Student: The target is a bacterial 2-iminobutanoate/2-iminopropanoate deaminase: MKNIKITCKNAPKAIGPYSHAVEASGKLLFVSGQLPVDPKTNKFVARGIVEQTQQALMNAKAILKTAGYELTDICKTTVFLSDIQNFTAMNQVYAEILGEVNPARSAFEVANLPLGALVEIELIASK

The starting nanobody, numbered sequentially along its chain, is: QVQLQESGGGLVQAGGSLRLSCTASGRISSLLSVGWFRQAPGKEREFVATVYRKVNEADYADSVKGRFTISRDNAKNTVYLQMNSLKPEDTAVYYCAAKGLLSTGGPDEYDYWGQGTQVTVSS

Predicted structure:
């Protein structure tokens, strides 16, 4: 089953690496929010937003692969930021990895994240 | 897939300056970052600085902050490390390294490495 991206002319334009909506009718996979933890050492990545975003997405990719899914199967993401000023840098890394997938997305600032993380990313895939 | 070539090493007196260059070729669009590591004799290789391909940010080891500046020239696929106020303890082989966008390793696990260039700072 293929995820179908929806574009609505009567809604504000999507100015970023996301779709207005994604219609999904396949087998659903819910991936728990991924923190920027190095899977080899099981330690927090105490680096900046670029490396933390990359690590969180790669952790999610590894989980997808284990379940028999790929990045192109992602239909929804939620990005939690500890500081909205990190949005632009997070978004550039996100766009490099997921910009051709264009899932439906929410991204916003939260009060705190576990481990003092700058970012946490959860996602839903369907195929 | 990515080849890295360093240049610009040499001998310099303490307090002096030197600029290293790293030119990347191959599938460079697949990279997250290009940076520098260094290894002094008898010591472990340590992180020096990195710059990101798309994001306009750079990271530095504490030991070089304020003295070293990393930058990039995307037209030449080249990353530069400007080293000022050099000290004898900066003497090392400097390696250019690149990390893939989809690398599964941790923050200090880089996928591609140059052959290294010697920097010697005399007192």
């Amino acid at each position: 089953m293929k995820n179908i991206k929806i574009t609505c002319k009567n809604a504000p334009k999507a100015i970023g690496p996301y779709s207005h909506a994604v219609e999904a009718s396949g087998k659903l996979l819910f991936v728990s929010g991924q923190l920027p933890v190095d899977p080899k050492t099981n330690k927090f990545v105490a680096r900046g937003i670029v490396e933390q975003t990359q690590q969180a997405l790669m952790n999610a990719k590894a989980i997808l692969k284990t379940a028999g899914y790929e990045l192109t199967d992602i239909c929804k993401t939620t990005v939690f930021l500890s500081d909205i000023q990190n949005f632009t840098a997070m978004n550039q890394v996100y766009a490099e990895i997921l910009g051709e997938v264009n899932p439906a997305r929410s991204a916003f600032e939260v009060a705190n994240l576990p481990l003092g993380a700058l970012v946490e990313i959860e996602l839903i895939a369907s195929k | 897939q990515v080849q890295l070539q360093e240049s610009g090493g040499g001998l310099v007196q303490a307090g002096g300056s030197l600029r290293l260059s790293c030119t990347a070729s191959g599938r460079i669009s697949s990279l997250l970052s290009v940076g520098w590591f260094r290894q002094a004799p008898g010591k472990e290789r340590e992180f020096v600085a990195t710059v990101y391909r798309k994001v306009n940010e750079a990271d530095y080891a504490d030991s070089v902050k304020g003295r070293f500046t990393i930058s990039r020239d995307n037209a030449k696929n080249t990353v530069y490390l400007q080293m000022n106020s050099l000290k004898p303890e900066d003497t090392a082989v400097y390696y250019c390294a690149a990390k893939g966008l989809l690398s599964t390793g941790g923050p200090d696990e880089y996928d591609y490495w140059g052959q290294g260039t010697q920097v010697t700072v005399s007192s």

All structures and binding effects here are predictions, not measurements.

The first candidate is Pro107→Ala in the binder's CDR3, where proline rests against the target's Val45 and Arg47. What happens?

Tutor: Predicted binding is improved, and this becomes the parent, the design that further changes build on. Alanine keeps only the Arg47 contact, so the gain may come from freeing the backbone from proline's ring.

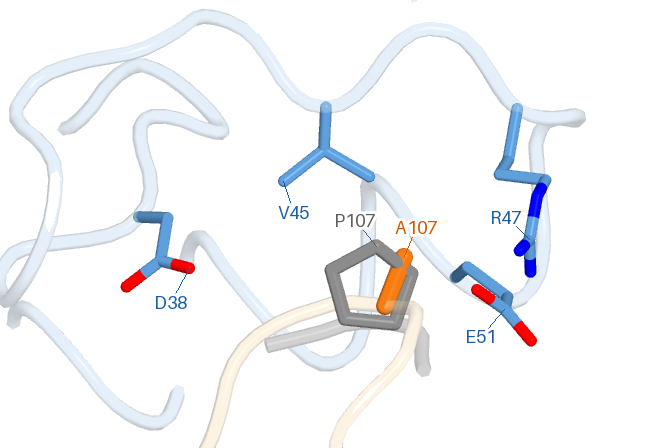
Pro107→Ala, with the old side chain gray, the new one orange, and target residues including Val45 and Arg47 blue. Throughout, dashed lines are the polar contacts of just the one model drawn; the discussion ignores those that don't recur across predictions.

Student: In CDR2, Tyr52 touches target Val50 and hydrogen-bonds to Glu51. What about Tyr52→Phe?

Tutor: Predicted binding is essentially unchanged, so the parent stays. The ring still meets both residues without the hydrogen bond, suggesting that the hydroxyl adds little.

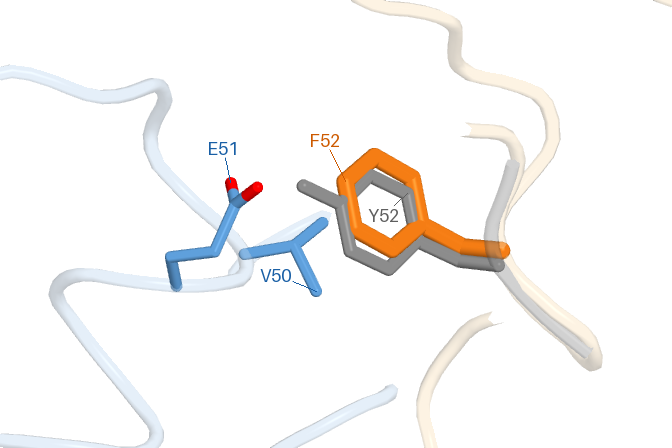
Tyr52→Phe beside target Val50 and Glu51.

Student: Gly106 in CDR3 only grazes target Asp38 and Gln55. How does Gly106→Glu fare?

Tutor: It is predicted to destabilize the complex greatly. Glutamate lies against target Asp38 and Lys40, and repulsion from the aspartate or the loss of glycine's flexibility could be responsible.

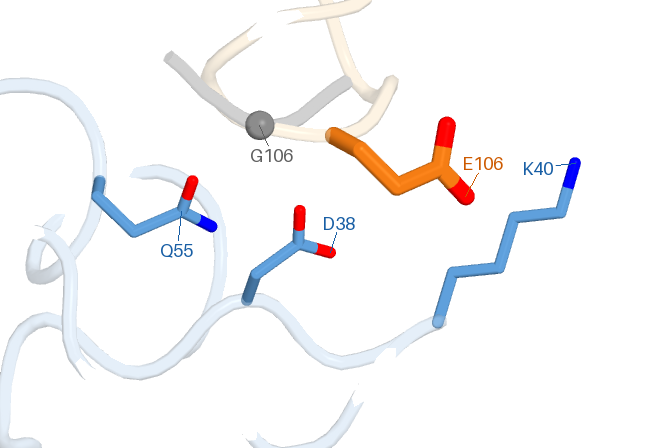
Gly106→Glu near target Asp38, Lys40 and Gln55.

Student: And Leu102→Pro, at a CDR3 residue that leans on target Met58?

Tutor: That is a far poorer predicted binder. Proline meets target Ile97 instead, the nanobody shifts, and its Leu101 loses a backbone hydrogen bond to target Gln54. Proline probably distorts this stretch of loop.

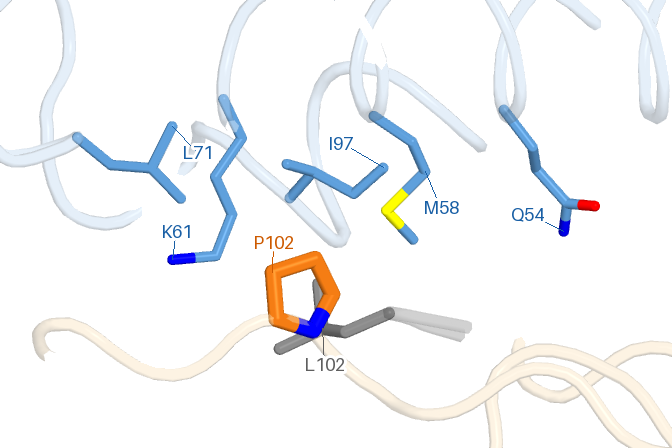
Leu102→Pro with target Gln54, Met58 and Ile97.

Student: Next is Lys99→Asn/Leu101→Phe/Gly106→Pro. Lys99 brushes target Gln54, while Leu101 bonds to it through the backbone and touches target Glu96 and Ile97. Gly106 still skims target Asp38 and Gln55.

Tutor: Predicted binding is sharply reduced. No reliable bound arrangement emerges, so contacts cannot tell us which change is responsible.

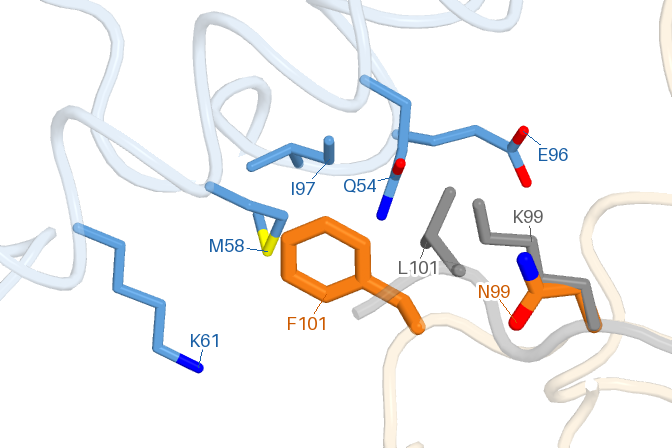
Lys99→Asn/Leu101→Phe laid onto the parent's pose, near target Gln54, Glu96 and Ile97.

Student: What does Gly106→Pro do alone, at that same lightly touching glycine?

Tutor: This candidate is predicted to bind much more weakly. Proline presses on target Asp38 and Lys40, and binder Glu109 loses its salt bridge to Lys40. Since both charged and uncharged replacements do badly, the position likely needs glycine's small size or backbone freedom.

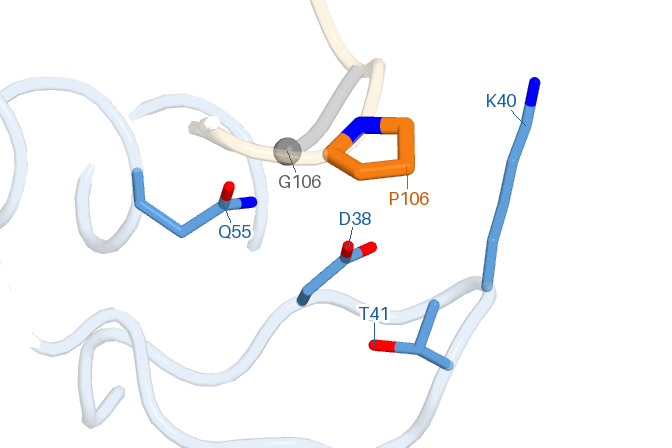
Gly106→Pro beside target Asp38 and Lys40.

Student: Consider Glu57→Met/Leu102→Phe. The CDR2 glutamate touches target Val50, and the leucine touches target Met58.

Tutor: The pair is predicted to stabilize the complex and is carried forward. Met57 contacts target Ile49, while Phe102 spans target Met58, Lys61 and Ile97. Both plausibly add nonpolar packing against the helices, though their contributions cannot be separated.

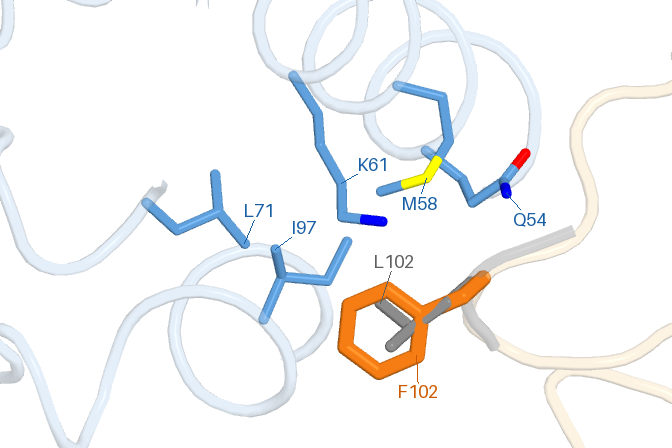
Leu102→Phe among target Met58, Lys61 and Ile97.

Student: What about Tyr52→Arg/Leu101→Phe? The tyrosine meets target Val50 and Glu51, and the leucine meets target Gln54, Glu96 and Ile97.

Tutor: Predicted binding is greatly reduced, and the nanobody's placement becomes uncertain. Arginine may pack less well than a ring, or phenylalanine may be too bulky at 101, but neither change is isolated.

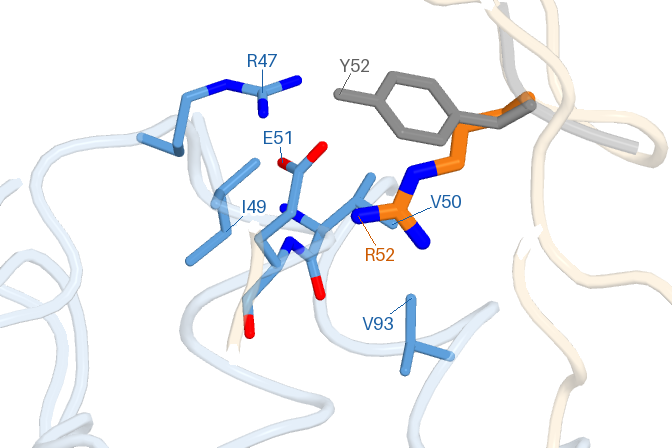
Tyr52→Arg overlaid on the parent's pose, near target Val50 and Glu51.

Student: Binder Phe102 covers target Met58, Lys61 and Ile97, and binder Ala107 now touches target Arg47 and Glu51. What follows from Phe102→Ser/Ala107→Trp?

Tutor: The result is a much poorer predicted binder, with no dependable pose. Serine presumably gives up nonpolar packing, and tryptophan might not fit. Either could account for the loss.

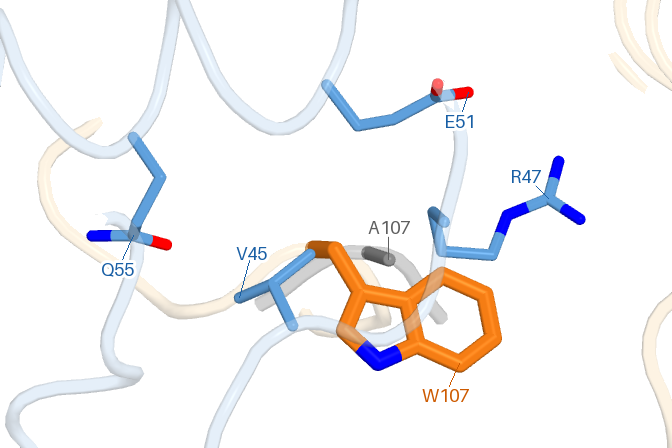
Ala107→Trp with target Val45, Arg47, Glu51 and Gln55.

Student: Now take Leu32→Phe/Tyr52→Phe/Tyr110→Trp. Leu32 in CDR1 touches target Val50 and Gln54, Tyr52 meets target Val50 and Glu51, and Tyr110 in CDR3 just reaches target Arg47.

Tutor: This candidate is predicted to bind more tightly and becomes the parent. Phe32 extends to target Glu51 and Val93, Phe52 packs without its hydrogen bond, and Trp110 remains peripheral. The backbone of binder Ala107 gains hydrogen bonds to target Asp38 and Arg47, although binder Arg53 loses its salt bridge to target Glu96. Since Tyr52→Phe alone is neutral, broader packing at 32 is a plausible but unproven explanation.

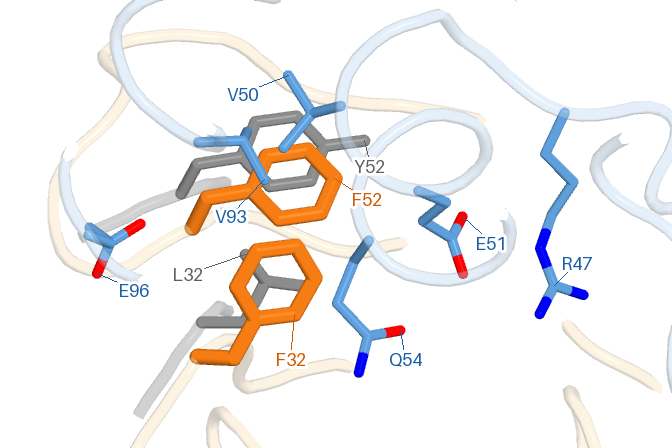
Leu32→Phe/Tyr52→Phe against target Val50, Glu51, Gln54 and Val93.

Student: How about Leu101→Ile/Phe102→Tyr/Ser103→Val? Leu101 engages target Gln54, Glu96 and Ile97; Phe102 lies against target Met58, Lys61, Leu71 and Ile97; and Ser103 grazes target Gln54 and Met58.

Tutor: Together they are predicted to destabilize the complex severely. Yet 101 and 102 keep their partners, and Val103 makes a backbone hydrogen bond to target Gln54. Binder Phe32 loses touch with target Glu51, but the contacts don't explain so large a drop.

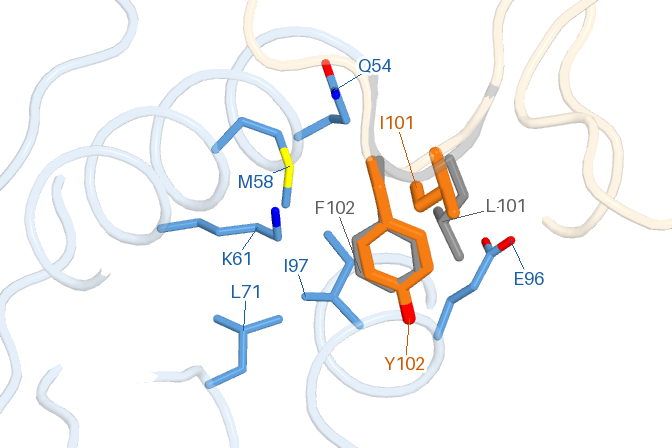
Leu101→Ile/Phe102→Tyr near target Gln54, Met58, Lys61 and Ile97.

Student: Binder Ala107 touches target Val45, and its backbone bonds to Asp38 and Arg47. What does Ala107→Phe do?

Tutor: It gives a better predicted binder, which is the new parent. Phenylalanine keeps those bonds and nestles among target Pro36, Asp38, Val45, Arg47, Glu51, Gln52 and Gln55. The ring appears to fill a hollow between loop and helix, outweighing losses such as the salt bridge from binder Glu109 to target Lys40.

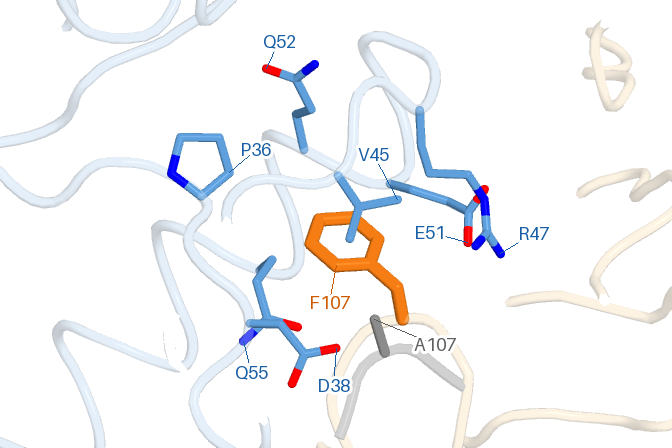
Ala107→Phe amid target Pro36, Asp38, Val45, Arg47, Glu51, Gln52 and Gln55.

Student: That CDR3 glutamate now hardly reaches target Lys40. And with Glu109→Asp?

Tutor: Predicted binding is about the same, and the parent is retained. Aspartate forms a salt bridge with Lys40, but such pairs often yield little because water competes for both charges.

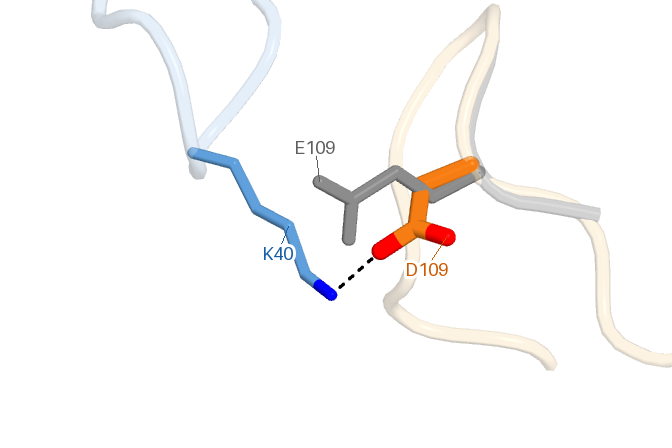
Glu109→Asp beside target Lys40.

Student: What about Val55→Pro/Phe107→Ser/Glu109→Gln? Val55 in CDR2 touches target Val50 and Gln92, Phe107 occupies that hollow, and Glu109 skims target Lys40.

Tutor: Predicted binding is reduced. Pro55 adds target Ala89 and Gln109 stays marginal, while Ser107 keeps only target Val45 and the backbone bond to Arg47. Losing the ring is a likely cause, and new salt bridges from binder Arg53 and Lys54 to target Glu96 do not rescue the combination.

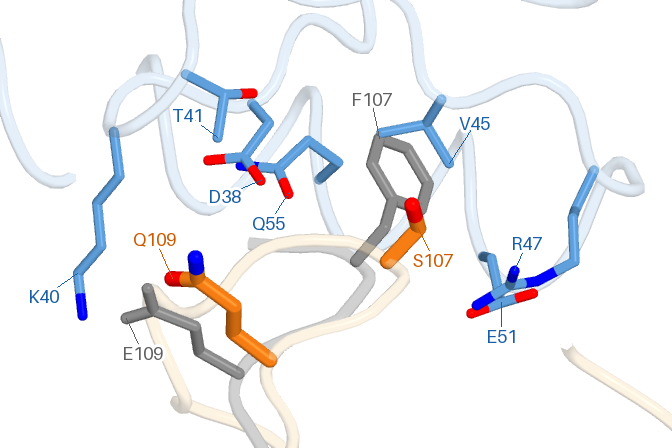
Phe107→Ser/Glu109→Gln with target Asp38, Lys40, Val45 and Arg47.

Student: Gly105 in CDR3 lightly touches target Asp38 and Lys40. How does Gly105→Ala compare?

Tutor: It leaves predicted binding roughly unchanged and is not kept. Alanine finds no lasting partner on the target, so its methyl group seems merely tolerated.

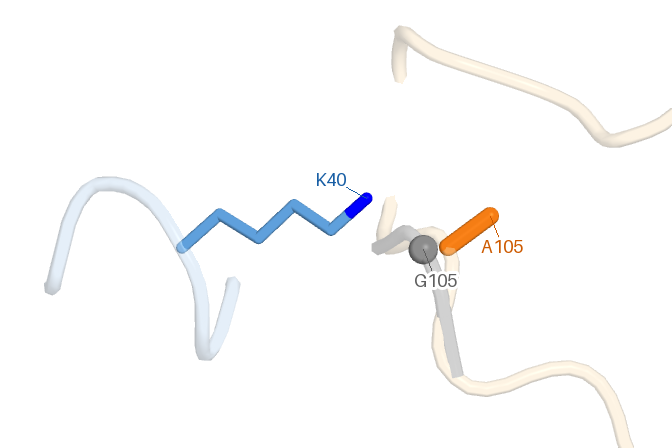
Gly105→Ala near target Lys40.

Student: In this parent, Lys99 of CDR3 hydrogen-bonds to target Gln54. What happens with Lys99→Asn alone?

Tutor: The nanobody is predicted to bind far more weakly. The shorter asparagine has no stable target contact, and binder Ser103 also loses its backbone bond to Gln54, despite some new contacts elsewhere. Lysine's reach probably helps organize the loop around that glutamine.

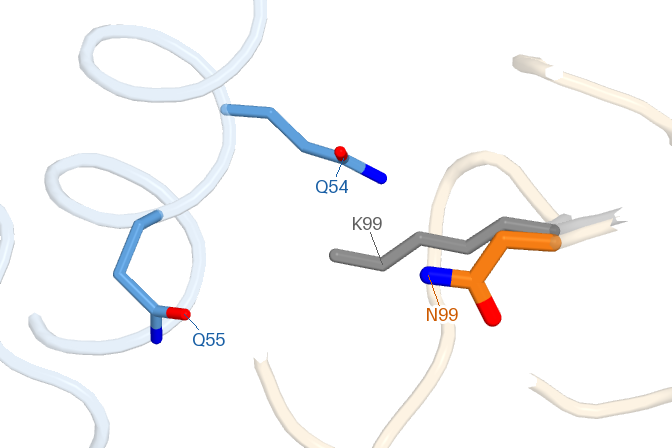
Lys99→Asn beside target Gln54 and Gln55.

Student: And Phe107→Pro/Trp110→Tyr? Phe107 sits in its hollow, while Trp110 only brushes target Arg47 and Glu51.

Tutor: Restoring these starting residues is predicted to destabilize the complex. Pro107 touches just target Val45 and Arg47, Tyr110 grazes target Glu51, and binder Lys99 loses its bond to target Gln54. The lost packing and backbone bonds at 107 are the likelier cause, though 110 may contribute.

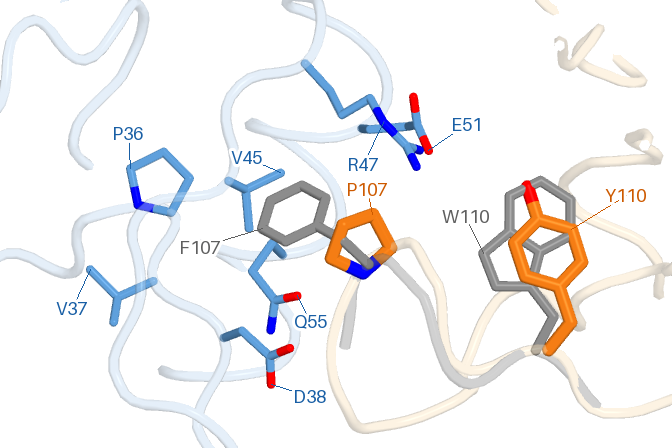
Phe107→Pro/Trp110→Tyr with target Pro36, Asp38, Val45, Arg47 and Glu51.

Student: Which design is best overall?

Tutor: The one carrying Leu32→Phe/Tyr52→Phe/Glu57→Met/Leu102→Phe/Pro107→Phe/Tyr110→Trp. It is a far better predicted binder than the start, with a confidently modelled interface. Its sequence is: QVQLQESGGGLVQAGGSLRLSCTASGRISSLFSVGWFRQAPGKEREFVATVFRKVNMADYADSVKGRFTISRDNAKNTVYLQMNSLKPEDTAVYYCAAKGLFSTGGFDEWDYWGQGTQVTVSS

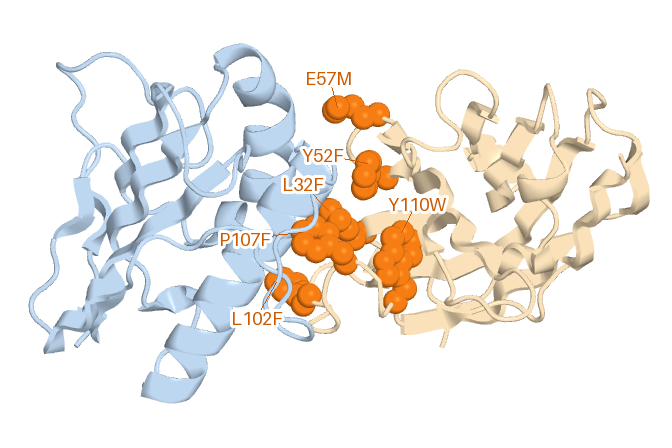
The final complex, with the target pale blue, the binder pale orange and side chains that differ from the start as orange spheres.

Student: So what does this target want from a binder?

Tutor: The predictions favor nonpolar, largely aromatic packing around a hydrogen-bonded center. The clearest case is phenylalanine at binder position 107, between the target's loop residues and the helix bearing Glu51 and Gln55. Phenylalanine also suits 32, against target Val50 and Val93, and 102, against target Met58 and Lys61, although both arrive with other changes. At 52, either tyrosine or phenylalanine serves.

The center is target Gln54, held by the long side chain of binder Lys99 and the backbones of Leu101 and Ser103. Binder Asp108 pairs with target Arg47 but is never varied, and added salt bridges to target Lys40 or Glu96 bring no evident benefit.

The predictions disfavor replacing binder Gly106 with glutamate or proline, putting proline at 102, and shortening Lys99 to asparagine. They also suggest keeping the ring at 107 and treating 101 to 103 cautiously, since even modest changes there, made together, greatly reduce predicted binding.